Q: How can a small protein grip a site that mixes oily side chains, charged groups and a strand whose backbone can form hydrogen bonds? The target is a bacterial universal stress protein, and the binder has 63 residues.

Target: MINIKKILVPIDFSETAELSLRYAASFAMEFGSQIHLLHVIEEEAMHPGNLEDPLHTMERWEKEAAEKLAALAARDQYKSLEISHAVRGGLTYETIIDEAQAKGVDLIIIGAHGESGFVDAWLGGTSYEVARKAPCPVLTVKATAHGFVQP

Starting binder: SIPVTLDLKFYNEKFGGTLILTLEGELDDDLDADEETIAEQVREMAKAMTYMKENPEEILKQQ

The predicted pose of the binder on its target:
Amino acid sequence: MINIKKILVPIDFSETAELSLRYAASFAMEFGSQIHLLHVIEEEAMHPGNLEDPLHTMERWEKEAAEKLAALAARDQYKSLEISHAVRGGLTYETIIDEAQAKGVDLIIIGAHGESGFVDAWLGGTSYEVARKAPCPVLTVKATAHGFVQP
Amino acid sequence: SIPVTLDLKFYNEKFGGTLILTLEGELDDDLDADEETIAEQVREMAKAMTYMKENPEEILKQQ
């Protein structure tokens, strides 16, 4: 019997990340799993430019991301589920792996997008590195028009 | 419809490497219909995960 108690869902607010959350919700309904949503603010997003106050800018981005995560978790379709969420700063795939270890995650469900959200496959995208290095099974959800022109 | 690929990557120490189980399917734009399709895909993934856990030698036949 598969024992899936805690599922980590990295969220970059793309459509593919939201699709991965729908799969996580279906797992949770089936197995009674807890869902933990994680958004990572990359250090490269803090790149120099017009930032007058980097610390207050980071605090604002963290607050905005936390509000978006809370809104996702509060959607009616997830109301019966136990959903927690966090915002972290760092290198994206490393931060995902660290969170999975710290929370004792049993499954990571991550979206992969060929063109806009995640750089997939050949270029070493976040989902690829997470799948390769995670301490638990990883389900990659891919939804792309490019790869599925069927007969 | 929207093609979806589900890759479940599972580390199996008996093989010293990685098992990837792939399920292909399609989602429509109808939210209610997609929820049942997702649930069926999840149940298939869970059955496959359970089967491979109970039958680890089958991984040799699928690589």

A: It has to bury the oily surface without leaving polar groups unpartnered. All structures and outcomes here are model predictions, so experiments might tell a different story.

Q: Would a variant with the binder swaps E35D, V42K and R43I be preferred over the start, our baseline?

A: No, the baseline is predicted to bind far better. On the binder's helix, E35 grazes target R22, V42 rests on target S26 and F27, and R43 meets target E30. The variant cannot be placed reliably. Burying a charged lysine at 42 is a plausible cause.

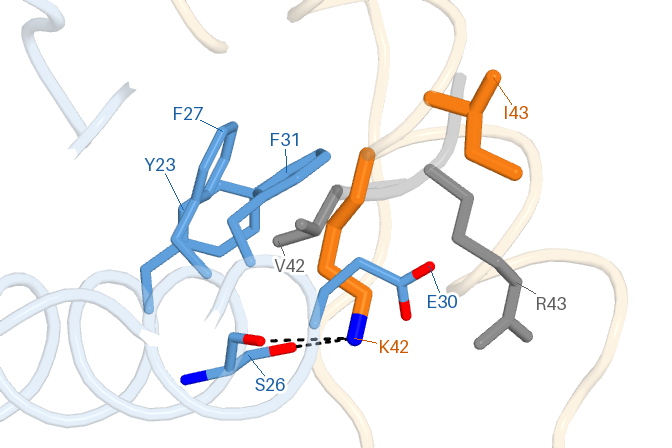
V42K and R43I near target S26, F27 and E30, with old side chains gray, new ones orange and target residues blue. Throughout, dashed lines are the polar contacts of just the one model drawn; only those that persist from model to model count as bonds in the text.

Q: Judge I2L, D7N and M45L: does binding drop?

A: No, predicted binding climbs, and this becomes the baseline. On the binder's first strand, L2 settles against target A143, which isoleucine only brushes. N7 keeps the backbone hydrogen bond to target T140 but gives up the salt bridge to K142. In the helix, L45 adds target F27 to its contact with L139. Better packing may outweigh the lost charge pair.

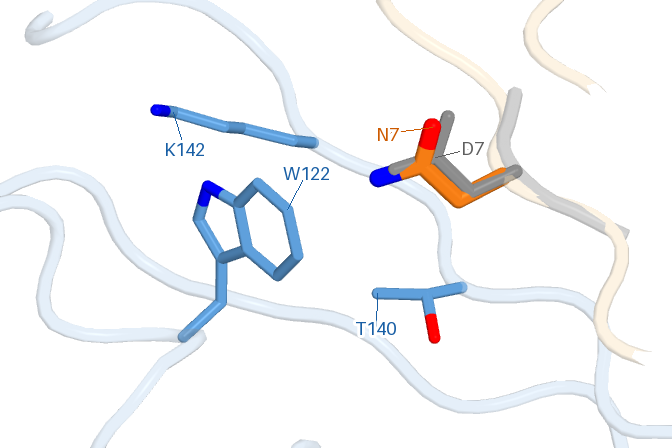
D7N beside target W122, T140 and K142.

Q: True or false: K53I changes binding very little.

A: True, as modelled, so the baseline stays. Either side chain at this helix position lies against target I2.

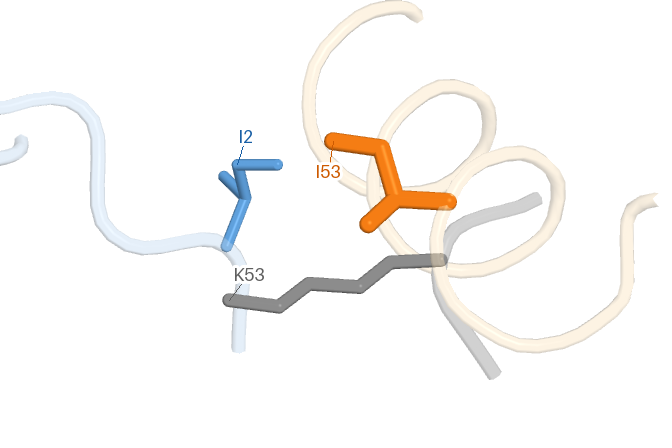
K53I beside target I2.

Q: Would V4D, L6I and V42F be preferred over the baseline?

A: No, the baseline is expected to bind far better. In the binder's first strand, V4 skims target L19 and Y23, while L6 sits against target Y23 and V141. The variant has no dependable bound structure. A charge near these nonpolar groups, altered branching at 6 or a bulky ring at helix position 42 could each be responsible.

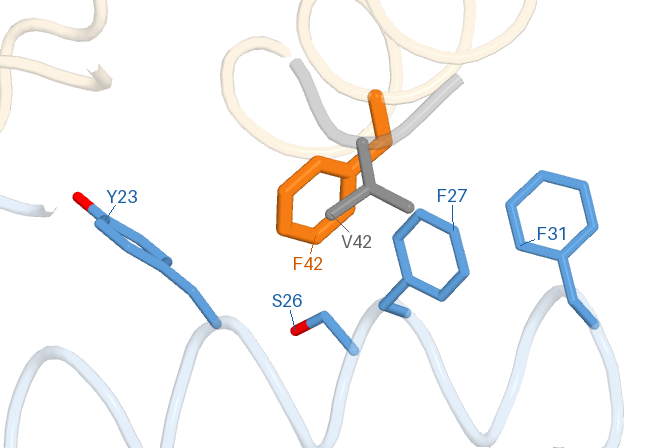
V42F among target Y23, S26, F27 and F31.

Q: With L8F, K9L and V42A, does binding drop?

A: Yes, computed binding drops sharply. On the binder's strand, F8 adds target P137, while L9 gains packing with target V138 but loses lysine's hydrogen bond to A131. The smaller A42 keeps target F27 but loses S26, and binder L27 leaves target L19. The added nonpolar contacts apparently fail to compensate.

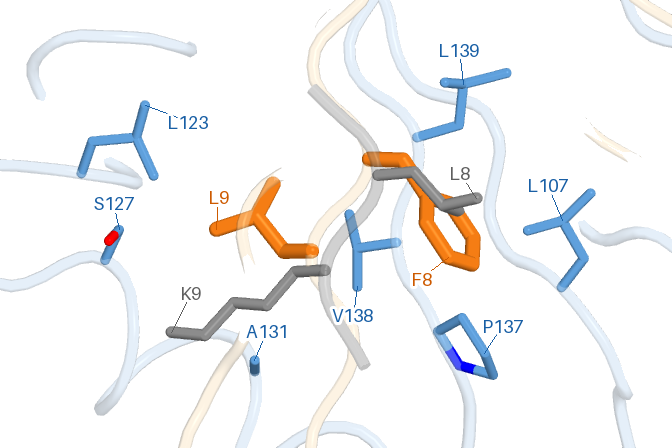
K9L and L8F near target A131, P137, V138 and L139.

Q: True or false: K9Y makes little difference.

A: False; predicted binding improves greatly, making this the baseline. Tyrosine loses lysine's hydrogen bond to target A131, but lies across both A131 and T140 and keeps the backbone bond to V138. Elsewhere, binder V4 meets target L19, binder Y11 meets target P135, and binder G17 pairs its backbone with target R132. The broad ring may cover this patch better and help seat its neighbours.

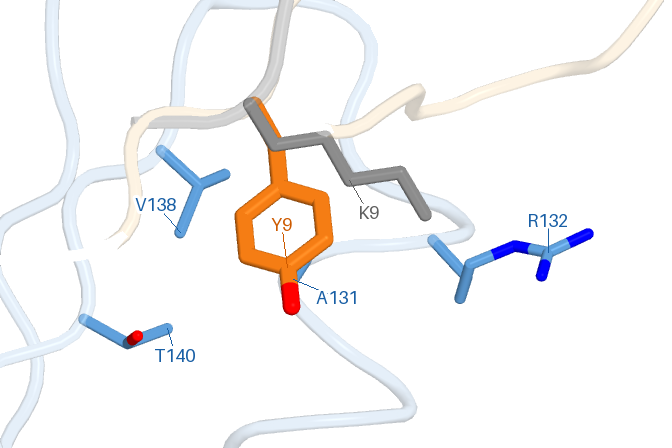
K9Y among target A131, R132, V138 and T140.

Q: Would I20E, L21Y and A48Q be preferred?

A: No; neither design is predicted to bind better, so the baseline stands. Binder positions 20 and 21 on the second strand and 48 on the helix make no lasting target contact before or after. The contacts just gained by binder V4, Y11 and G17 disappear, which suggests they are not the main reason Y9 helps.

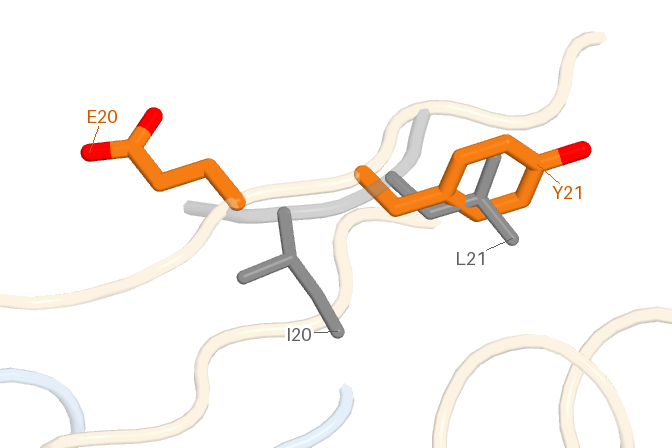
I20E and L21Y, with no target residue close enough to draw.

Q: Judge L6P, Y11F and A39S: does binding fall?

A: Yes, steeply in the prediction, with no trustworthy placement. In the baseline, binder L6 touches target Y23 and V141, binder Y11 touches target P135, and helix residue A39 brushes target S26. Proline lacks a backbone NH and tends to distort strands, so L6P is a likely suspect.

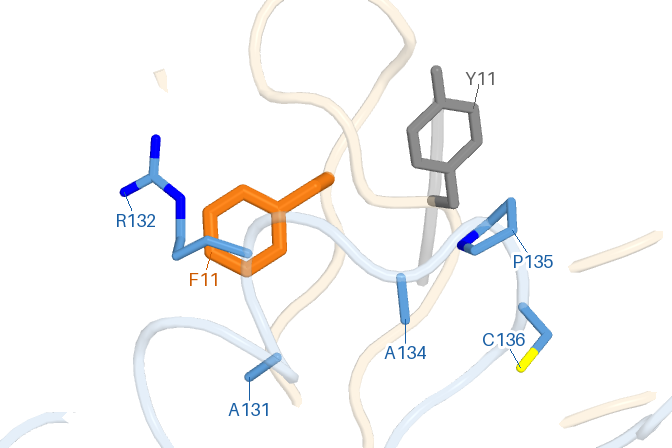
Y11F, laid onto the baseline's pose, near target A134, P135 and C136.

Q: True or false: Q41Y leaves binding much as it is.

A: True, by prediction, and the swap is not kept. On the binder's helix, glutamine both leans on target Y23 and hydrogen bonds to it. Tyrosine keeps only the packing, so that bond seems replaceable.

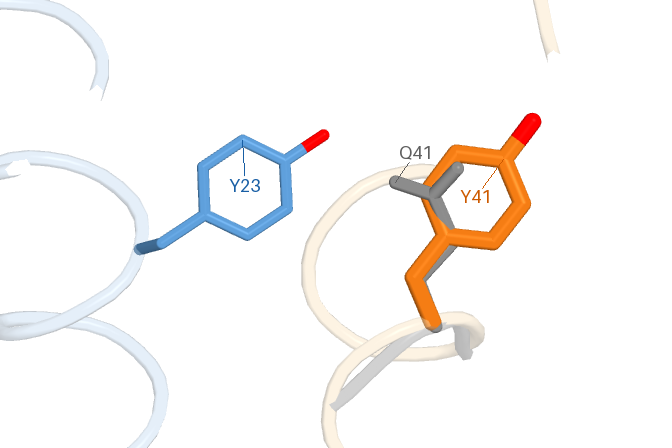
Q41Y beside target Y23.

Q: Would P3K, N7S and G17K engage the target better than the baseline?

A: No; modelled binding is about equal, and the baseline stays. Binder positions 3 and 7 retain their backbone bonds to target T144 and T140, which need no particular side chain. On the second strand, K17 trades glycine's bonds to target R132 for bonds to the backbone of A131, A134 and C136. Binder L8 and Y11 gain contacts while L27 loses one, so the effects may cancel.

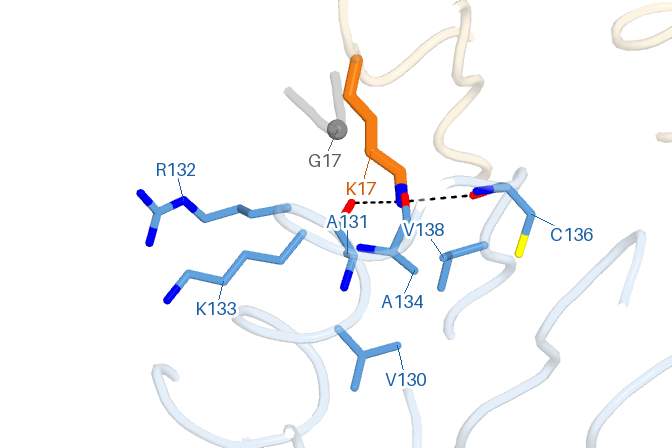
G17K near target A131, R132, A134 and C136.

Q: Does binding drop with T22R?

A: No, it is predicted to hold steady, leaving the baseline unchanged. Neither residue at this spot on the binder's second strand consistently reaches the target.

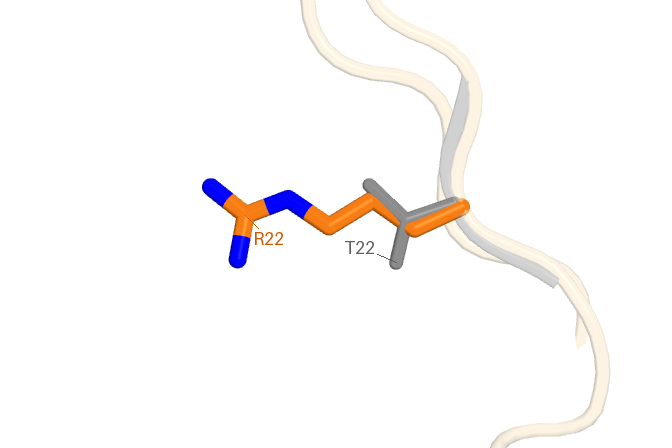
T22R, with no target residue within drawing range.

Q: True or false: K53I, applied to the present baseline, changes binding very little.

A: False; computed binding deteriorates. Binder position 53 still touches target I2, but binder Y11 and G17 lose target P135 and R132. Those losses also occur in a neutral step, so the contacts do not really explain this result.

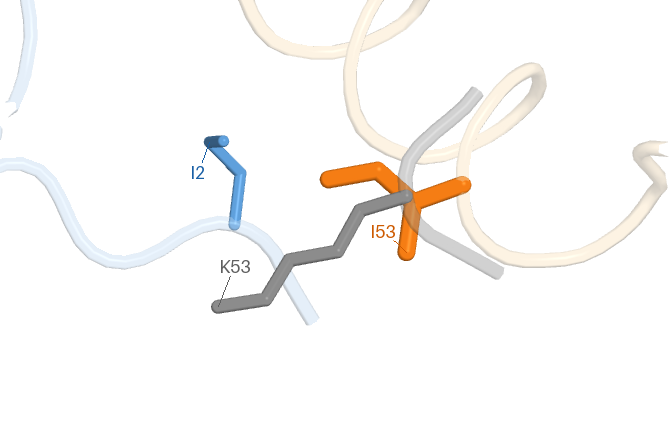
K53I next to target I2.

Q: Would L2M, L27V and A46L be preferred?

A: No, the baseline is predicted to bind far better. On the binder's strands, M2 still meets target A143 and V27 still meets target L19. On its helix, L46 reaches target F27 as well as F31. The contacts show no clear cause, though leucine may crowd a space suited to alanine.

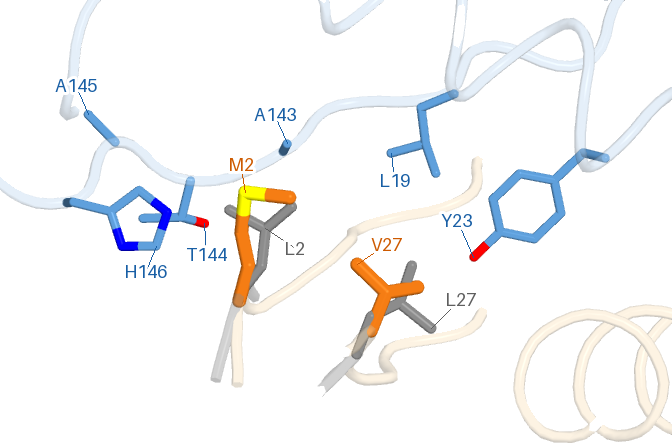
L2M and L27V near target L19, Y23 and A143.

Q: Judge T5Y, I38F and A46E: does binding weaken?

A: Yes, expected binding falls a long way. Binder Y5 keeps the strand's backbone bond to target K142. In the helix, F38 adds target L19 and S26 to R22 and Y23, while E46 puts a charge against target F31, probably at a cost. Other contacts shift too, and binder E35 loses its salt bridge to target R22.

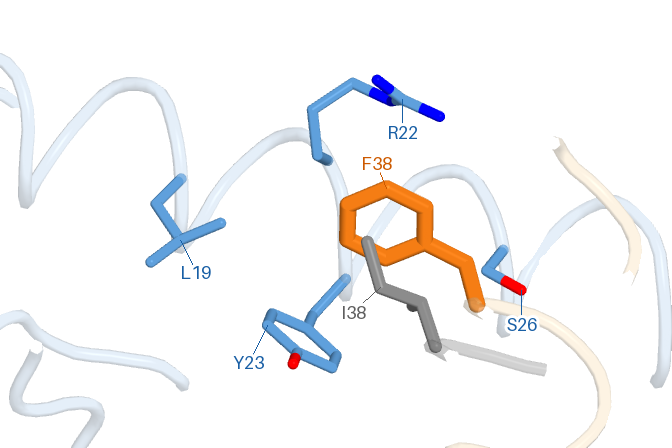
I38F among target L19, R22, Y23 and S26.

Q: True or false: L8I, Q41F and V42L hardly affect binding.

A: False; predicted binding deteriorates badly, and no reliable complex emerges. In the baseline, binder L8 grazes target V138 and L139, binder Q41 bonds to target Y23, and binder V42 fits against target S26 and F27. Lysine, phenylalanine, alanine and leucine at 42 all accompany large losses. That suggests a fit specific to valine, though none of those swaps comes alone.

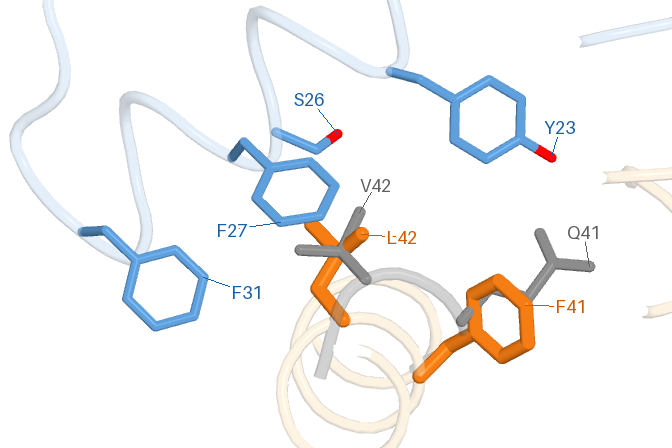
V42L and Q41F near target Y23, S26, F27 and F31.

Q: Would L2I, N7D and Y9K be preferred over the baseline?

A: No, the baseline's computed binding is far better. These swaps restore the starting strand. Binder D7 regains its salt bridge to target K142, but binder I2 only skims target A143, and binder K9 leaves target T140. Binder Y11 and G17 also lose their contacts. Given the effect of K9Y alone, removing the ring probably matters most.

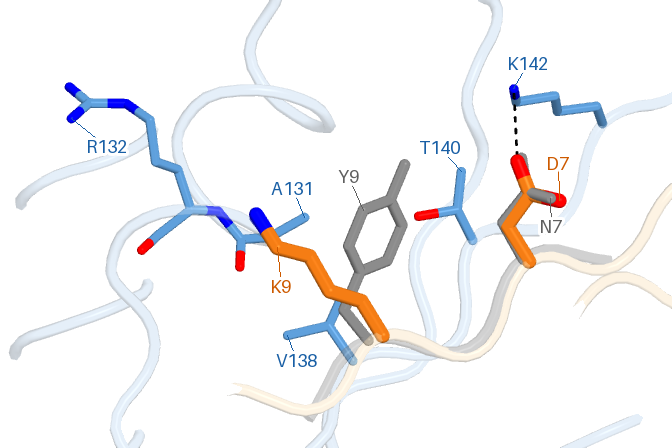
Y9K and N7D near target A131, V138, T140 and K142.

Q: Which design comes out best overall?

A: The one carrying I2L, D7N, K9Y and M45L, which is predicted to bind far better than the start, with a confidently modelled interface.

Final binder: SLPVTLNLYFYNEKFGGTLILTLEGELDDDLDADEETIAEQVRELAKAMTYMKENPEEILKQQ

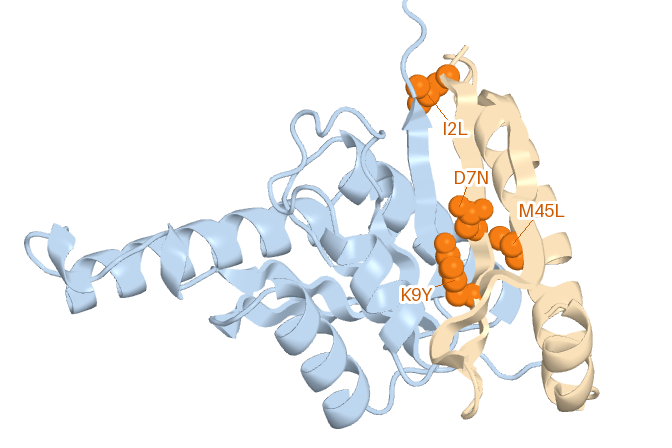
The final complex, with the target pale blue, the binder pale orange and side chains that differ from the start as orange spheres.

Q: What does this target want from a binder?

A: The predictions favor a strand whose backbone at positions 3, 5, 7 and 9 pairs with target T144, K142, T140 and V138. Tyrosine at 9, covering target A131 and T140, is the clearest gain. Leucines at 2 and 6 supply nonpolar packing, while a charge at 7 appears dispensable.

They also favor a helix with a closely fitted nonpolar face: I38 against target Y23, V42 and L45 against target F27, a small A46 against target F31, and M49 against target I2 and I4. The likely things to avoid, inferred from combined swaps, are replacing V42, adding bulk or charge at 46, and putting proline in the pairing strand. Swaps away from the interface bring no predicted benefit, and extra contacts alone do not guarantee one.